User: How does a small binder hold a surface that is greasy in one place and polar in the next? The target is the HPr-rel-A system PqqD family protein from Methylomonas, and the site is mostly exposed strand.
Target sequence: MQLNYWPIFINNFIVVKWNIYQSFPIQLAFFDDQIVVFHHGSGETHLLDKNASLILSTIMESEVPICEPALLGMAIEAGLGSVDSQTLAGVLGALQNLQIIEKI
Starting binder sequence: SKKVLEILVTIRRGGITAVALLVEEEEDGEKEEYIYVIVLIEGKPLFVRVIRVSELENYEELTEEEAIEIAEEVIEEVEEEVEAQ

The two are predicted to dock like this:
Amino acid sequence: MQLNYWPIFINNFIVVKWNIYQSFPIQLAFFDDQIVVFHHGSGETHLLDKNASLILSTIMESEVPICEPALLGMAIEAGLGSVDSQTLAGVLGALQNLQIIEKI
Amino acid sequence: SKKVLEILVTIRRGGITAVALLVEEEEDGEKEEYIYVIVLIEGKPLFVRVIRVSELENYEELTEEEAIEIAEEVIEEVEEEVEAQ
């Protein structure tokens, strides 16, 4: 079998993926569409709004690190129909600053 | 349906943390407020105690000080429960 093979040029992209923070235990309590986060590293407790809660849930359910475009698509499908990429980036930044999620 | 209205207090006693949340629950068009006291002990699952606000002696004046007292009582209950195991 003879195949024409053309070289595929792979751009050197840094693909940012998000996962639950791994360095300290985090426990969650679910109240319908809200999450309360108990961070054992900082000793702080955070009440997440609906958007942040859904985004965090989506990251958790993925079970693998997830990139922003995939996360946006999944979050919109799950009920954040009006969220755009700028809003998503803001939420991700806030969750990262609280050491709830991390870049991989 | 449940909605967390606020975090009333977080207190720490030794290796134990208790967080009191004000939660509104709605069923059949009626809303009622509860205090969820969540107790965190390293290496153990969450302990949860739910207190109906309307059953408190002075529920109209639920203050930070009262929330602390409630959370401390729940810590004591959980400690006794853990020791009995």
What does each side bring?

Expert: The target offers greasy side chains, L28, A29, F31, V36, F38 and L47, interspersed with polar ones such as Q27, Q34, H40, T45 and H46. A binder must cover the first group without stranding the second, and can also hydrogen-bond to exposed strand backbone. In the starting model, three binder strands do this. V4 and I7 on strand 1, V19, L21 and V23 on strand 2, and Y36, I38 and L40 on strand 3 supply most of the packing, and L46 follows in a loop. The backbones of K2 and V4 hydrogen-bond to D32 and Q34, and the R12 side chain bonds to the backbone of G43. All of this, structures and binding effects alike, is calculated rather than measured, and only experiments could confirm it.

User: Take I38 in strand 3, which sits against the target's F38. Does I38L strengthen the binding of the binder to the target?

Expert: Yes, it is predicted to strengthen binding, so L38 is carried forward. The old isoleucine packs on F38; the new leucine packs on A29 instead. Nearby, T17 takes up contact with F38 as V19 leaves it, T10 gains a hydrogen bond to T45, and L40 reaches Q27. Leucine is as greasy as isoleucine but differently branched, which may be what lets the contacts redistribute.

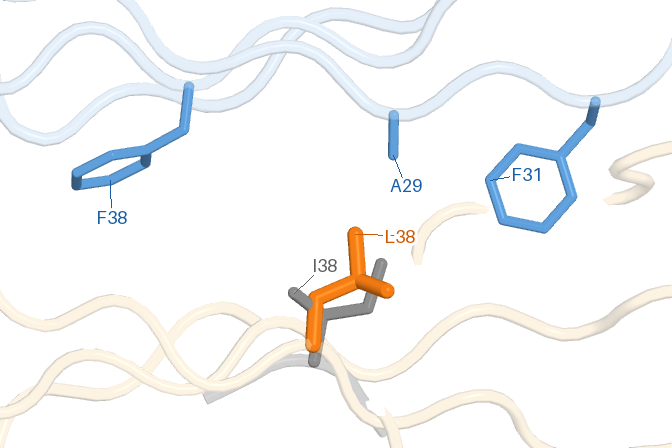
The I38L change, with the old side chain in gray, the new one in orange and target residues A29, F31 and F38 in blue. The close-ups each come from a single predicted structure, whose polar contacts are dashed; some don't hold up in repeat predictions, and the text doesn't count them.

User: V4 in strand 1 packs on F31, V36 and L47 of the target, and its backbone hydrogen-bonds to Q34. What does V4M do to the strength of the complex?

Expert: It is predicted to weaken it badly, and V4 stays. The model no longer places this candidate on the site with any confidence, so there are no new contacts to read. Methionine is still greasy but longer than valine, and perhaps there is no room for the extra length.

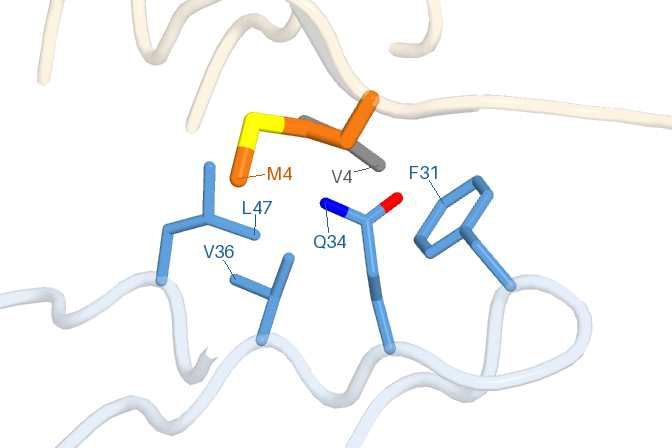
The V4M change laid onto the earlier design's pose, with target residues F31, Q34, V36 and L47.

User: Now three changes together: V4L, L21Q in strand 2, and I41S in the loop after strand 3. L21 packs on F31 and V36, while I41 only grazes Q27. Up, down, or flat: how is binding affected?

Expert: Down, and by a large margin in the prediction; the parent sequence is unchanged. Again there is no trustworthy placement on the target. Q21 would set a polar side chain against F31 and V36, a plausible cost, but the three changes arrive together and none can be blamed alone.

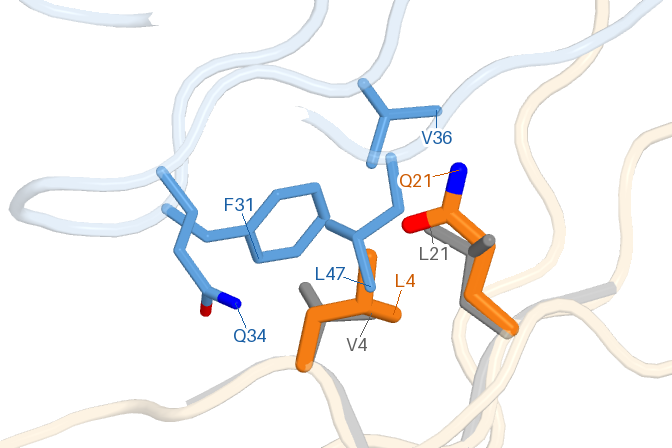
The V4L and L21Q changes laid onto the earlier design's pose, with target residues F31, Q34, V36 and L47.

User: Consider I41 by itself, with its faint touch on Q27. Would the I41L variant outcompete the parent sequence for the target?

Expert: No, plausibly it would lose, and I41 is kept. L41 has no lasting contact with the target. Around it, the backbone of G43 gains a hydrogen bond to Q27 and P45 packs there too, but L40 gives up F38. That lost greasy contact may outweigh the gains, though the contacts don't settle it.

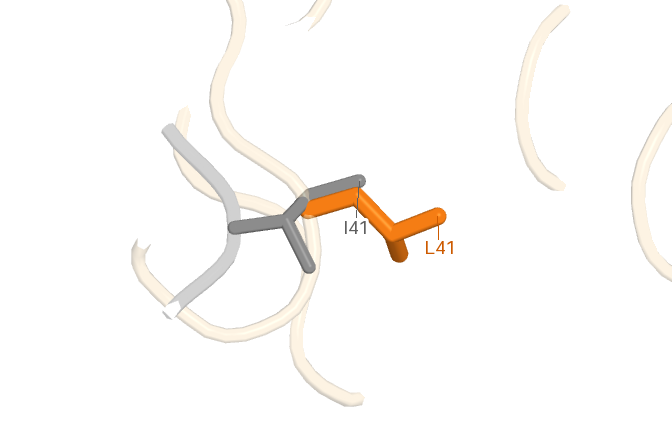
The I41L change, where no target residue is close enough to be drawn.

User: Back to strand 1. Evaluate how V4P affects this binder compared with the parent sequence.

Expert: It probably underperforms the parent, so V4 remains. P4 still packs on F31 and L47 and now touches Q34, but contact with V36 is gone, and so is the backbone hydrogen bond to Q34. Proline has no backbone N-H to offer, which likely costs this strand position part of its hold.

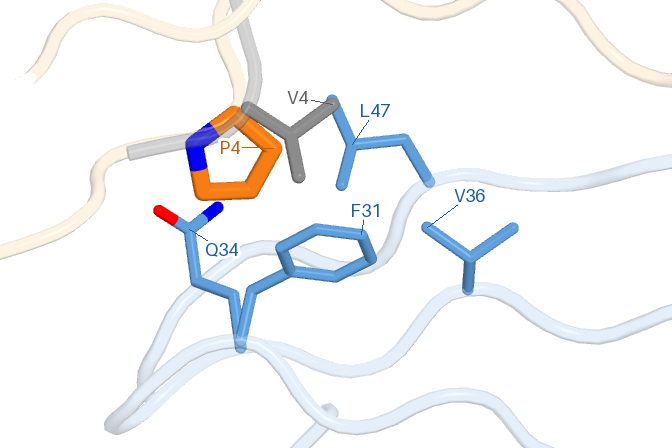
The V4P change, with target residues F31, Q34, V36 and L47.

User: L46, in the loop beyond strand 3, lightly touches the target's L28 and A29. Does L46V strengthen the binding?

Expert: No, binding is predicted to get much weaker, and L46 stays. The model loses confidence in the whole placement. Valine is greasy but smaller, so it may reach the target less well; still, such a light contact does not obviously explain so large a drop.

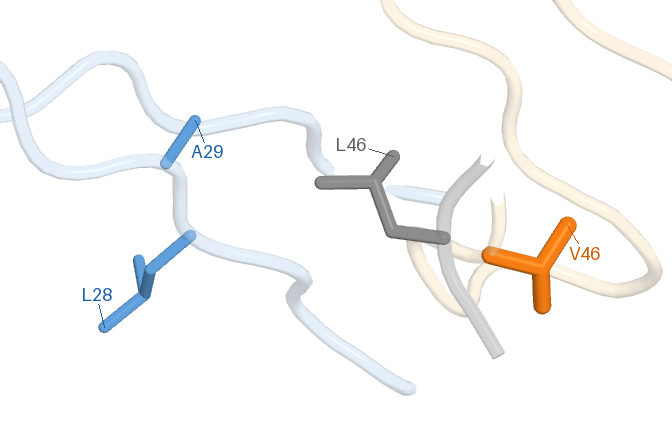
The L46V change laid onto the earlier design's pose, with target residues L28 and A29.

User: What does a triple change do to the strength of the complex: I7L in strand 1, L38V in strand 3 and L46F in the loop? I7 packs on T45, H46 and L47, and L38 on A29.

Expert: It is expected to weaken it severely, and none of the three is kept. No reliable placement survives. All three replacements are greasy, so hydrophobic character alone does not seem to be enough; size and shape may matter too. Which change does the harm cannot be told from this candidate.

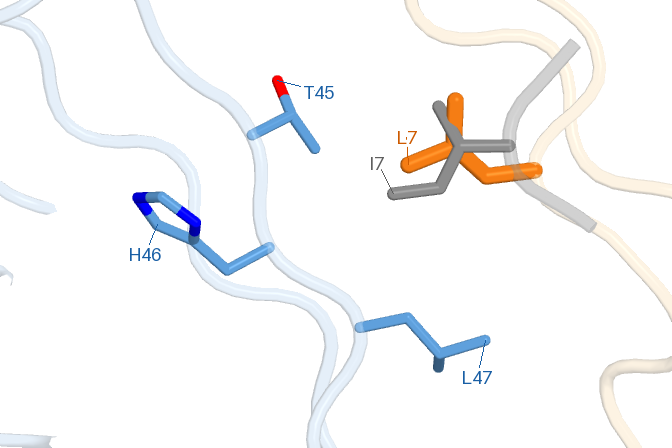
The I7L change, with target residues T45, H46 and L47.

User: Next, K3E in strand 1 with L38R in strand 3. K3 only skims Q34; L38 packs on A29. Up, down, or flat?

Expert: Down, with a large predicted loss, and the parent sequence stands. The binder is no longer confidently placed. R38 would bring a positive charge to a spot where leucine packs on alanine, a likely penalty, although K3E also reverses a charge and the two are not separated.

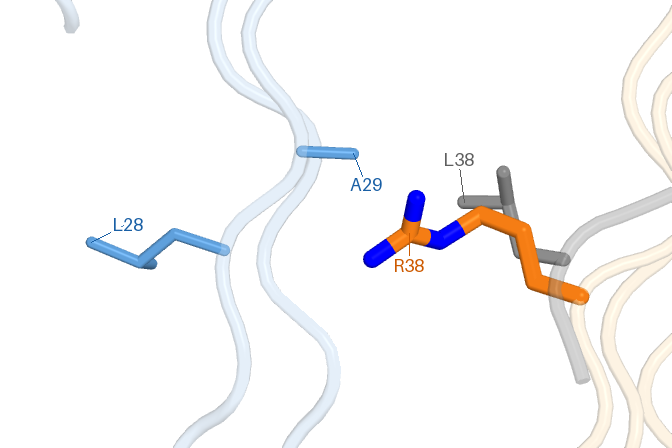
The L38R change, with target residues L28 and A29.

User: L40 in strand 3 packs on Q27 and F38. Would the L40F variant outcompete the parent sequence?

Expert: Yes, plausibly it would, and F40 is carried forward. It packs on the same two target residues as the leucine did. L38 now also packs on F31 and V36, and the backbone of K44 hydrogen-bonds to Q27, while T10 loses its bond to T45. A larger, aromatic side chain beside F38 probably suits this spot.

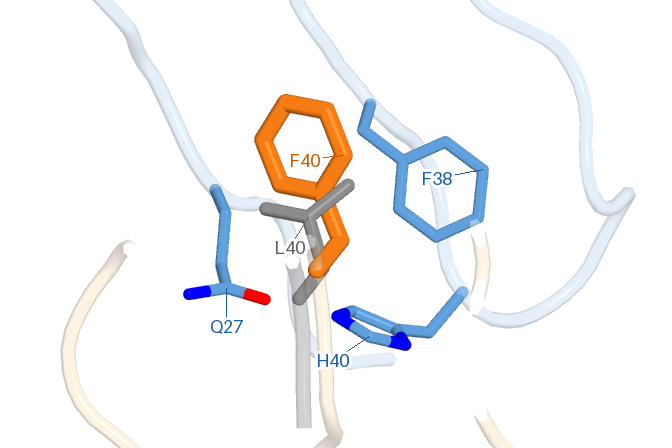
The L40F change, with target residues Q27, F38 and H40.

User: L21 in strand 2 still covers F31 and V36. Evaluate L21M against the parent sequence.

Expert: It probably underperforms the parent, and L21 is retained. M21 packs on the same F31 and V36, so its own contacts do not account for the loss. The one recorded difference is that I7 no longer packs on L47. Methionine's greater flexibility may contribute, but that is only a guess.

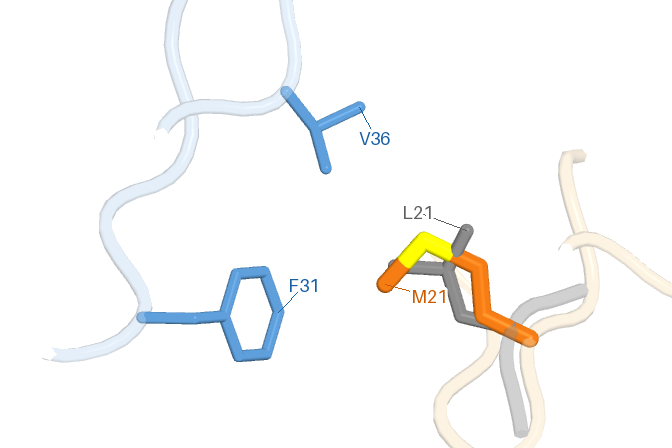
The L21M change, with target residues F31 and V36.

User: I41 now brushes both Q27 and H40, two polar residues. Does I41Q strengthen the binding?

Expert: No, binding is predicted to be far weaker, and I41 stays. Q41 makes no steady contact, polar neighbors or not. T10 regains its bond to T45 and also packs on F38, and V4 reaches V36, but L38 loses F31 and V36 and F40 loses F38. The loss of greasy packing in strand 3 probably dominates.

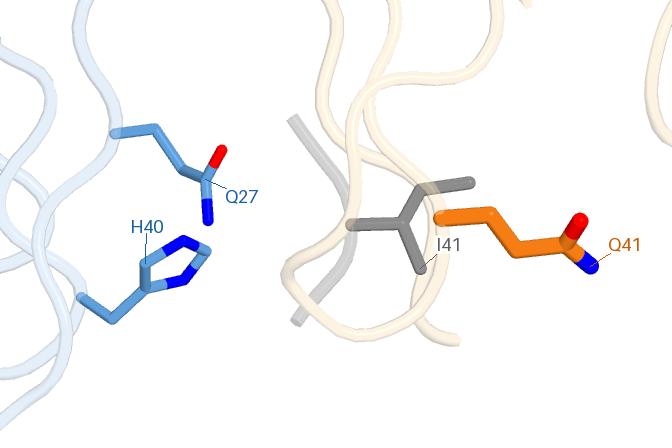
The I41Q change, with target residues Q27 and H40.

User: Three more at once: I7S in strand 1, L38F in strand 3 and I41V in the loop. I7 packs on T45 and L47, and L38 on A29, F31 and V36. What do they do to the complex?

Expert: They are predicted to weaken it greatly, and the parent sequence is kept. There is no confident placement to inspect. S7 is small and polar where isoleucine packs on L47, and F38 is bulkier than leucine; either could hurt, but the shared result cannot say which.

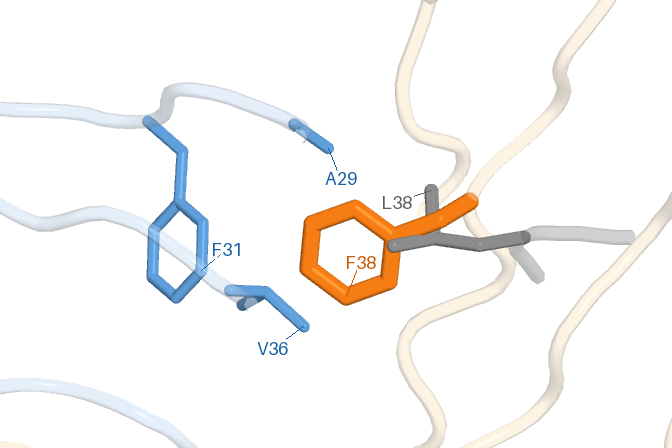
The L38F change, with target residues A29, F31 and V36.

User: K44 sits in the loop and bonds to Q27 through its backbone. Up, down, or flat for K44T?

Expert: Flat, by prediction, so the parent sequence keeps K44. T44 makes the same backbone hydrogen bond to Q27. Since that bond does not come from the side chain, the lysine's length and charge seem to matter little here.

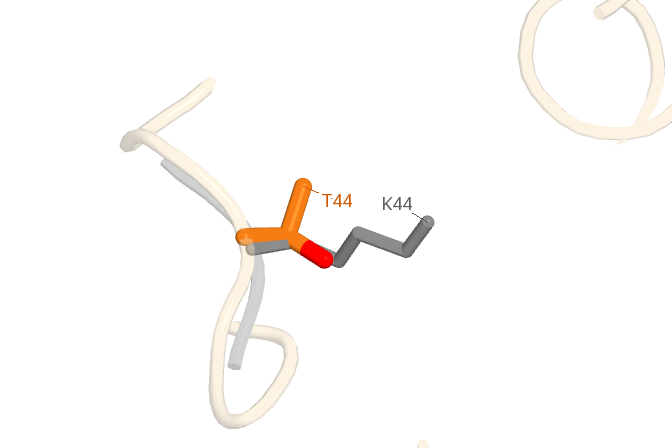
The K44T change, where no target residue is close enough to be drawn.

User: Two loop changes come together: E42P, where E42 packs on P25 and H40, and L46I, where L46 packs on A29. Would this candidate outcompete the parent sequence?

Expert: Yes, plausibly it would, and both changes are carried forward. P42 keeps H40 but drops P25, I46 packs on Q27 instead of A29, and L38 loses V36. The contact list does not grow, so it does not explain the gain. Proline's rigidity may steady the loop, but the pair shares the credit.

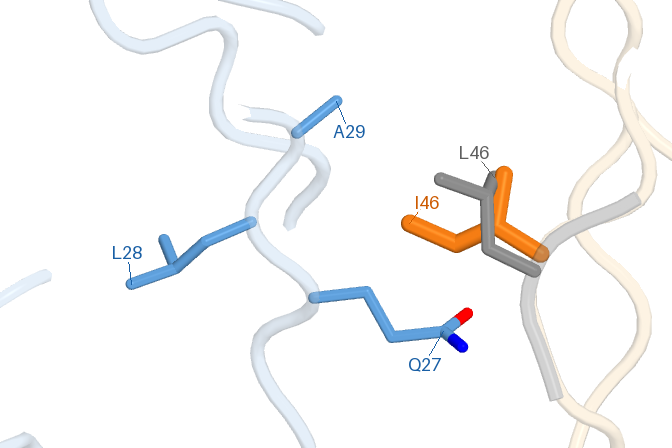
The L46I change, with target residues Q27, L28 and A29.

User: Y36 in strand 3 packs on F31. Evaluate Y36L against the parent sequence.

Expert: It probably underperforms the parent, and Y36 remains. L36 still packs on F31, but V23 on the neighboring strand no longer does. Giving up an aromatic ring next to F31 likely thins the greasy cover there.

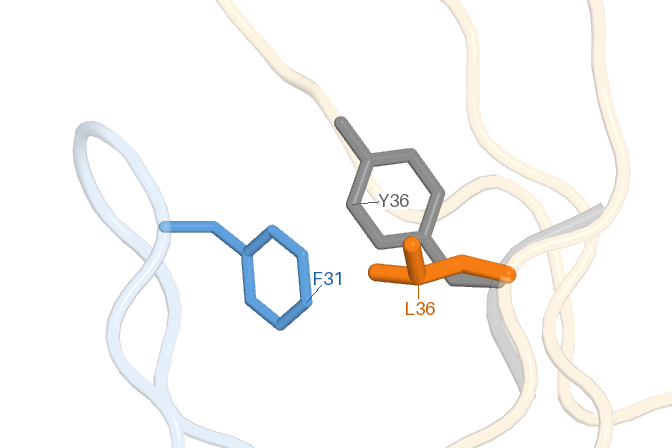
The Y36L change, with target residue F31.

User: Consider V19T in strand 2, K44E in the loop and E76D on the helix, all together. V19 packs on T45, K44 holds Q27 through its backbone, and E76 has no steady contact. Does the trio strengthen the binding?

Expert: Yes, it is predicted to strengthen binding, and all three changes are kept. T19 still packs on T45 and adds a hydrogen bond to it. E44 keeps the backbone bond to Q27, D76 remains without steady contact, and I7 now packs on T45 and H46. A polar side chain facing polar T45 is a reasonable explanation, though the trio was not split.

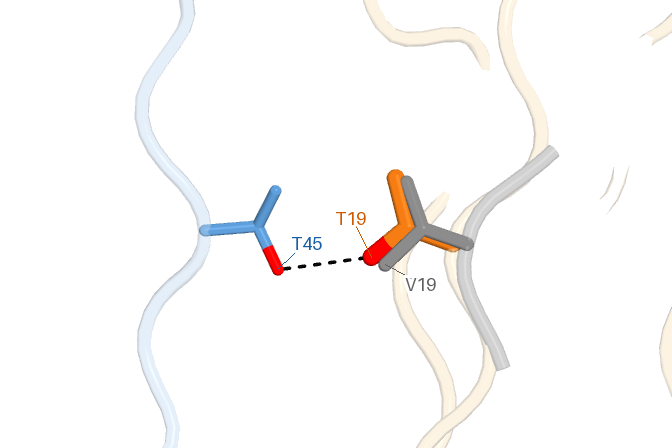
The V19T change, with target residue T45.

User: Which design comes out best, and what does this target seem to want from a binder?

Expert: The best is this last candidate, predicted to bind far better than the starting design. It carries I38L, L40F, E42P, L46I, V19T, K44E and E76D.
Final binder sequence: SKKVLEILVTIRRGGITATALLVEEEEDGEKEEYIYVLVFIPGEPIFVRVIRVSELENYEELTEEEAIEIAEEVIDEVEEEVEAQ

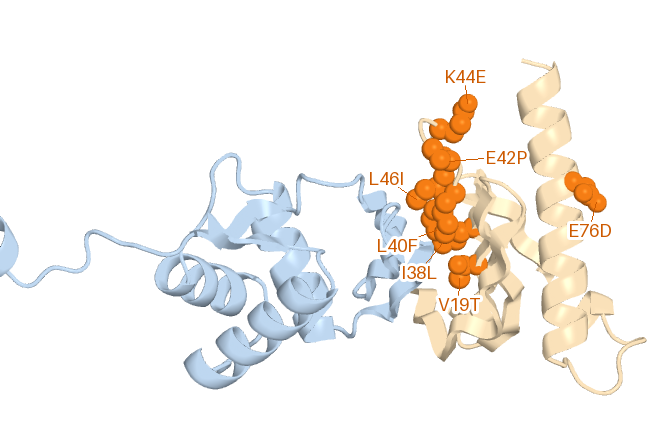
The whole final complex, with the target in pale blue, the binder in pale orange and the side chains that differ from the start as orange spheres.

The predictions favor a greasy core over F31, F38 and L47. At position 4 they favor valine, which packs while its backbone bonds to Q34; methionine and proline both lose there. Position 21 favors leucine over methionine, and position 36 favors tyrosine over leucine, both against F31. At 38, leucine beats isoleucine; valine, phenylalanine and arginine appear only in failed combinations, so they are doubtful rather than excluded. At 40, phenylalanine beats leucine beside F38 and Q27. Isoleucine at 7 is worth keeping, though its replacements were never tested alone.

The edges follow other rules. Threonine at 19 appears to suit T45, and proline at 42 to suit the loop near H40, but both came with other changes. Position 44 tolerates threonine, and glutamate in the winning trio, as long as the backbone bond to Q27 holds. Position 41 favors isoleucine over leucine or glutamine despite its faint contacts. Position 46 accepts leucine, or isoleucine alongside P42, while valine fails.

What to avoid, on these predictions, is treating greasy residues as interchangeable, giving up the backbone bond at position 4, or putting polar or charged side chains into the greasy core without testing each one alone.